Side-chain changes in a minibinder against Ran guanine nucleotide release factor

The target was bovine Ran guanine nucleotide release factor, a partner of the small GTPase Ran. Its site spanned several strands and the surrounding helices and loops, mixing hydrophobic patches with many charged side chains.

Target sequence: MEPTRDNPLFGGAFSATLPPGAIDVSDLRPVPDHQEVFCHRVTDQSLIVELLELQAHVQGEEAARYHFEDVGGVQEARAVQVETVQPLVLEKLALRGCCQEAWILSGQQQVAKENQQVAKYVTLHQALLRLPQYQTDLLLTFNQPPPENRSSLGPENLSIPPWSLGDFEQLVTSLTLHDPNIFGPE

The starting minibinder had 69 residues and could not be placed reliably on the target.

Starting sequence: PIRLLKPGGPDEEGRRLFYAFFTRATDEDLARARELAVEAADNGATPEVVDAFNRLADAFAERERARRQ

Folding the sequences together gives this model.
Amino acid sequence: MEPTRDNPLFGGAFSATLPPGAIDVSDLRPVPDHQEVFCHRVTDQSLIVELLELQAHVQGEEAARYHFEDVGGVQEARAVQVETVQPLVLEKLALRGCCQEAWILSGQQQVAKENQQVAKYVTLHQALLRLPQYQTDLLLTFNQPPPENRSSLGPENLSIPPWSLGDFEQLVTSLTLHDPNIFGPE
Amino acid sequence: PIRLLKPGGPDEEGRRLFYAFFTRATDEDLARARELAVEAADNGATPEVVDAFNRLADAFAERERARRQ
């Protein structure tokens, strides 16, 4: 099993601990400059880190719900459903020095897969870390689509086990800012 | 300095989420991974790097075969 490591993000301005088996999607397809995207080597799971404009018109849990619904719009979800919204403990975050509030949301979105007519529910976990000093909403998304229509081999049959919510939480807590100049002059 | 994306704004087109990419690997995805292996070898990458790209392509191919069973 490949060990987890601190990985540079956004040209090294950030770093984080990625879970094992993460493939940088920019090696396969163009990725927007405000995103870092990783996929699991053998499952359909993905992780997305985004640097977005701070949405000052929403606060608290509503900020987490706003971003979840916004992602639903971007991926043309037919339905979105929030299951939980919880605050993250700021003291556990590497970003605690510039993060004023943080949320983790879990929910589902009904989306059509690429090249398919049938929509399926995808489980998403999202962490929102708000950095008002930098006018930034930092959004991390862990996407868990359902298995395909096949006899599923159990997790013990995979060379790299599926990512867990715990793996996602470690990514979130480890996320570190090294170069605030990525945001430009204050 | 990075330009941040405004959610819900007119410039969201470039944000395209990649969820659908990883629910089905296409023949183009497999070809791209193997192309990366060739490019790496041609540019003097170590055999370990070249093998990593080929193992990626093999993993995508195996994942698609498993989905069809």

All structures and binding effects described here were computed, not measured. Each mutant was made from, and compared with, the best design so far, called the parent sequence. Residues belong to the binder unless marked as the target's.

Mutant 1. Leu5→Ala and Lys6→Glu in the N-terminal loop, with Phe18→Tyr in helix 1, were predicted to be neutral. The binder still lacked a dependable pose, so there were no contacts to interpret, and the changes were dropped.

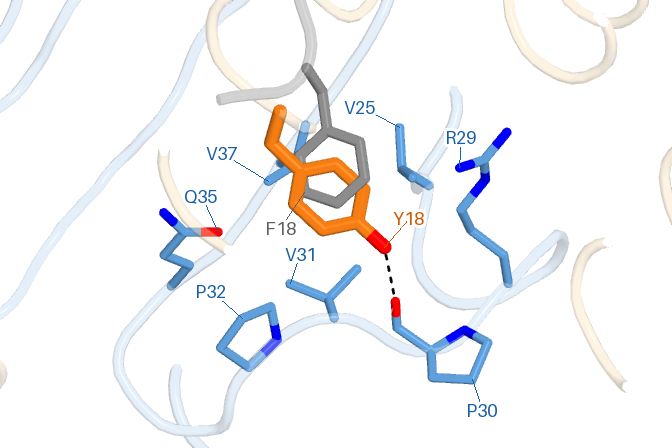
Phe18→Tyr, with the old side chain in gray, the new one in orange, and target residues including Val25, Arg29 and Val37 in blue. Here and below, any dashes link polar atoms that lie close in one sampled model; a bond that most other predictions lack is treated as absent in the text.

Mutant 2. Pro1→Phe at the N-terminus, Arg15→Asn in helix 1 and Ala59→Trp in helix 3 left predicted binding equally poor. Despite two new aromatic rings, no clear docking position emerged, and the parent sequence stood.

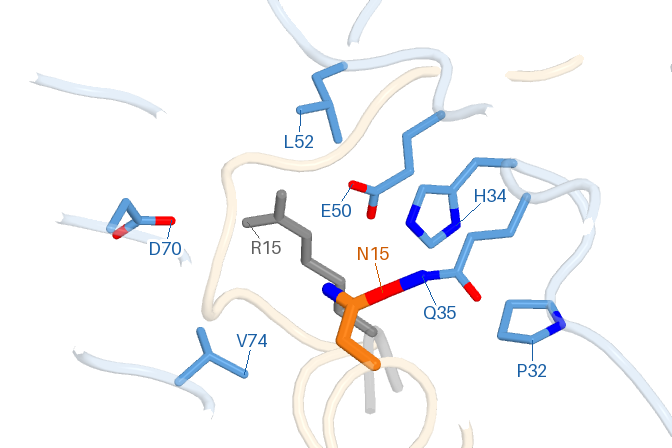
Arg15→Asn, shown with target His34, Glu50, Leu52 and Asp70.

Mutant 3. Leu5→Phe, Ala31→Glu in helix 2 and Val50→Ile in helix 3 had no predicted effect. Placement remained uncertain, and none was kept.

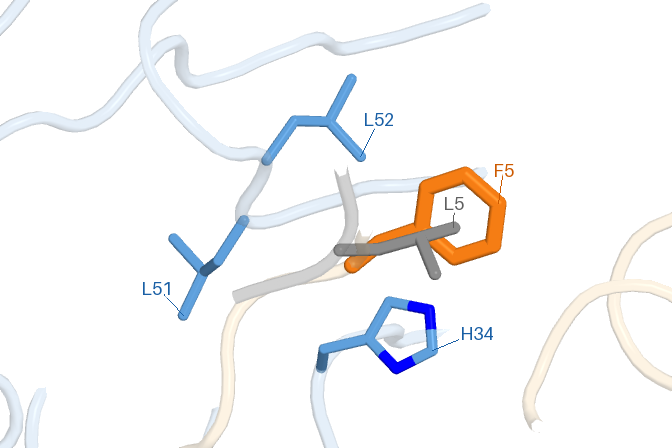
Leu5→Phe beside target His34, Leu51 and Leu52.

Mutant 4. Pro1→Arg and Leu5→Ile, with Tyr19→His and Phe22→Tyr in helix 1, were also predicted to be neutral. This binder found no settled position either and was set aside.

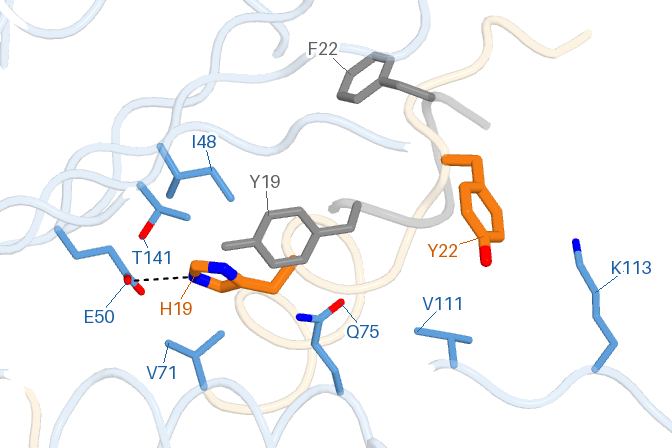
Tyr19→His and Phe22→Tyr, with target Ile48, Glu50, Val111 and Thr141.

Mutant 5. Leu56→Phe and Arg63→Gln, both in helix 3, were predicted to boost binding greatly. The binder now had a well-defined pose, yet neither new residue touched the target consistently, so contacts did not explain the gain. An effect on the binder's own fold was one possibility. Both changes entered the parent sequence.

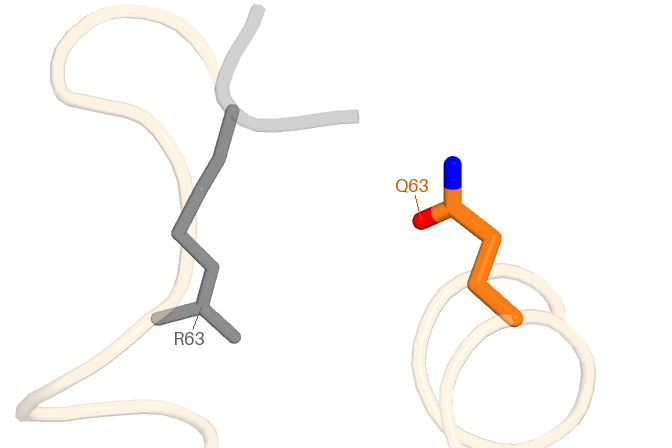
Arg63→Gln, with the old binder laid onto the new pose and no target residue near enough to draw.

Mutant 6. With Leu5→Ala, Lys6→Glu and the helix 1 change Gly14→Asp, the modelled interface improved. Ala5 gave up leucine's contact with target Leu52 but stayed against target His34 and kept its backbone hydrogen bonds to target Leu51 and Glu53. Asp14 rested on target Pro32, which glycine had only grazed, and Pro7 gained contact with target Tyr66 and Asp70. These gains may have outweighed both the repulsion between Glu6 and target Glu53 and some packing lost by Arg15. All three changes were carried forward, with none creditable alone.

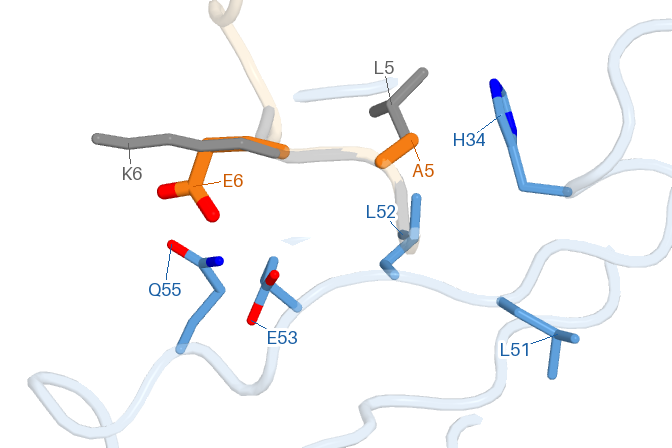
Leu5→Ala and Lys6→Glu near target His34, Leu51, Leu52 and Glu53.

Mutant 7. Tyr19→His and Val50→Leu were predicted to diminish binding slightly. His19 occupied the same pocket, lined by target Ile48, Val71 and Val74, and still hydrogen-bonded to target Glu50, but lost tyrosine's bond to target Thr141. Leu50 lay against target Leu28 as valine had. Histidine's shorter reach was therefore a plausible, though unisolated, cause. Neither change was retained.

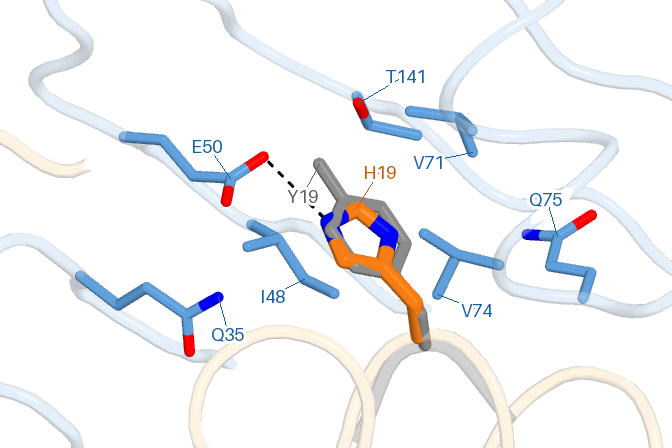
Tyr19→His among target Ile48, Glu50, Val71, Val74 and Thr141.

Mutant 8. Glu6→Lys and Arg24→Gln, the latter at the end of helix 1, were predicted to be about neutral. Lys6 removed the repulsion with target Glu53. Gln24 hydrogen-bonded to the target backbone at Gln75 instead of Ala112, while its own backbone still bonded to target Glu114. Relieving the charge clash brought no net gain in this pairing, and the parent sequence stayed.

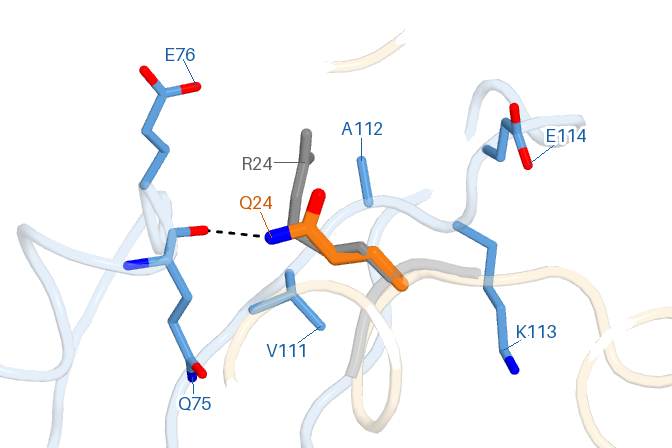
Arg24→Gln, with target Gln75, Val111, Ala112 and Glu114.

Mutant 9. Phe18→Tyr and Ala20→Val in helix 1, with Val50→Leu and Asn54→Gln in helix 3, made little predicted difference. Tyr18 remained on target Val25, Val31 and Val37 and added hydrogen bonds to the target's Arg29 and Pro30 backbone. Gln54, however, lost asparagine's hydrogen bond to that same arginine. Val20 hardly reached the target, and Leu50 again met target Leu28. Gains and losses may have cancelled, and nothing was kept.

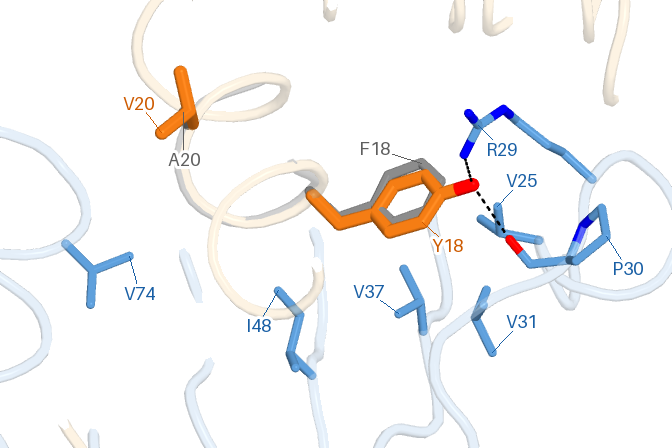
Phe18→Tyr and Ala20→Val, with target Val25, Arg29, Pro30, Val37 and Val74.

Mutant 10. For Pro1→Arg, Phe18→Tyr, Tyr19→His and the loop change Ala45→Pro, the predicted effect was negative. Arg1 added contact with target Pro185, Tyr18 bonded to the backbone of target Pro30 but lost touch with target Arg29, and Pro45 stayed peripheral. His19 again lacked the hydrogen bond to target Thr141, strengthening the suspicion that this bond mattered. The mutant was discarded.

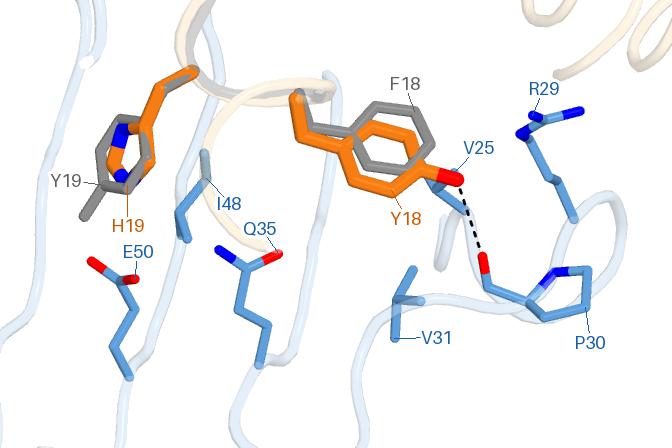
Tyr19→His and Phe18→Tyr, with target Val25, Arg29, Pro30, Ile48 and Glu50.

Mutant 11. The loop change Thr26→Ser, with Val50→Leu, Ala57→Ile and Gln63→Arg in helix 3, was predicted to be slightly beneficial. Arg63 formed a salt bridge with target Glu114, which glutamine had merely brushed, while Ser26 loosened its contact with that residue. Leu50 and Ile57 brought larger hydrophobic side chains to existing contacts with target Leu28 and Arg29, respectively. Either charge pairing or packing could have helped, and the pose evidently did not need Gln63 here. All four changes joined the parent sequence.

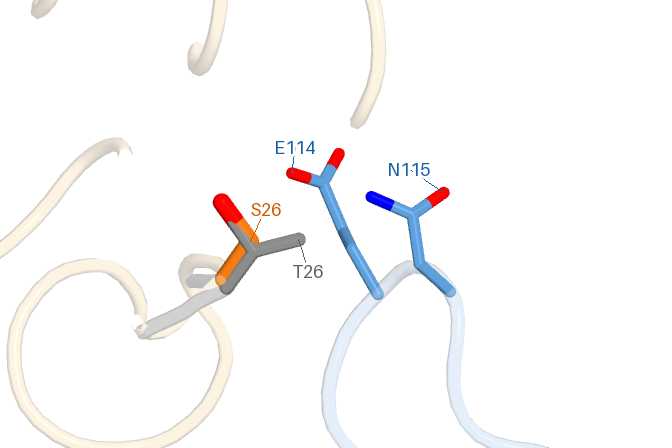
Thr26→Ser beside target Glu114 and Asn115.

Mutant 12. Glu6→Arg, Phe22→Tyr and Ile57→Ala were predicted to be roughly neutral. Arg6 turned the repulsion with target Glu53 into a salt bridge. Tyr22 kept phenylalanine's contacts with target Cys39 and Ser46 but lost target Val37, and Ala57 still touched target Arg29. Poorer packing may have offset the better charge match. The parent sequence was unchanged.

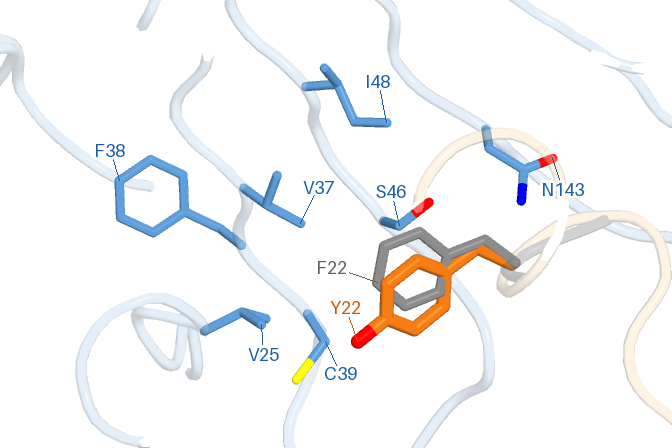
Phe22→Tyr among target Val37, Cys39, Ser46 and Asn143.

Mutant 13. With Glu6→Asn and Pro7→Arg in the loop and Arg16→Met in helix 1, the modelled interface deteriorated slightly. Asn6 hydrogen-bonded to target Glu53, and Arg7 gained a salt bridge to target Asp70 but lost proline's contacts with target Gln55 and Tyr66. Met16 gave up arginine's salt bridge to target Glu76 and its hydrogen bond to the backbone of target Val74. The new polar contacts apparently fell short of those lost, and the changes were dropped.

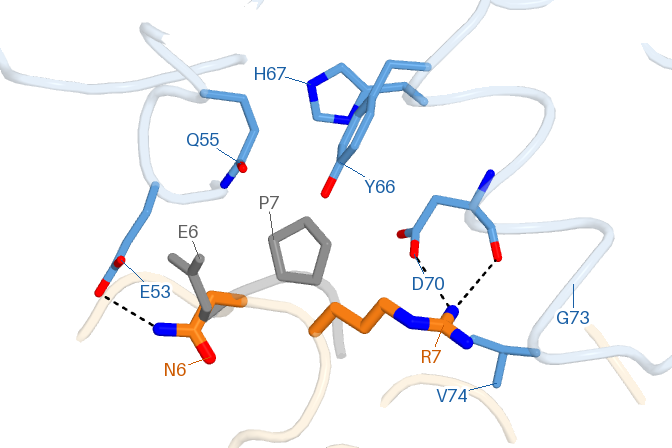
Pro7→Arg and Glu6→Asn, with target Glu53, Gln55, Tyr66 and Asp70.

Mutant 14. Leu4→Tyr in the N-terminal loop and Asn54→Lys were predicted to be deleterious. Tyr4 hydrogen-bonded to target Thr136 but lost leucine's contact with target Phe183, and neighbouring Ala5 lost its backbone bonds to target Leu51 and Glu53, suggesting that the bulkier ring displaced the loop. Lys54 lay against target Arg29 but lacked asparagine's hydrogen bonds to it and to the backbone of target Leu28. Either change could have been responsible, and neither was kept.

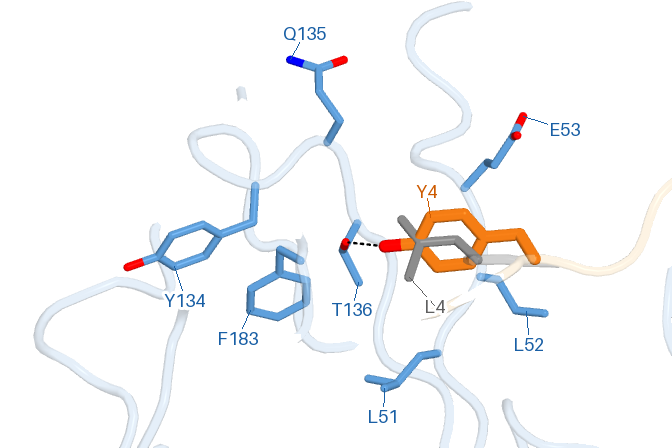
Leu4→Tyr among target Leu51, Glu53, Thr136 and Phe183.

Mutant 11 was the best design overall, with a confidently modelled interface and far better predicted binding than the start. Its net changes were Leu5→Ala, Lys6→Glu, Gly14→Asp, Thr26→Ser, Val50→Leu, Leu56→Phe and Ala57→Ile.

Final sequence: PIRLAEPGGPDEEDRRLFYAFFTRASDEDLARARELAVEAADNGATPEVLDAFNRFIDAFAERERARRQ

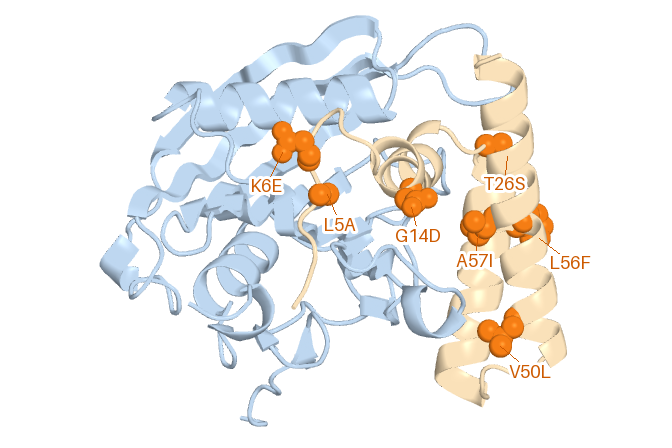
The final complex, with the target in pale blue, the binder in pale orange and side chains that differ from the start as orange spheres.

The predictions favored an N-terminal loop paired through its backbone with target Leu51 and Glu53, with leucine at position 4 and proline at 7. In helix 1, they favored aromatic rings at 18 and 22 around target Val37, and tyrosine at 19 reaching both target Glu50 and Thr141. In helix 3, they favored aliphatic residues at 50 and 57 and a hydrogen-bonding amide at 54, facing target Leu28 and Arg29, in a scaffold carrying Phe56. Arginines at 15, 16, 34 and 63 matched acidic target residues, although no charge at position 6 was clearly preferred. The choices to avoid, each tested only alongside other changes, were histidine at 19, tyrosine at 4 with lysine at 54, and replacing Pro7 and Arg16 together.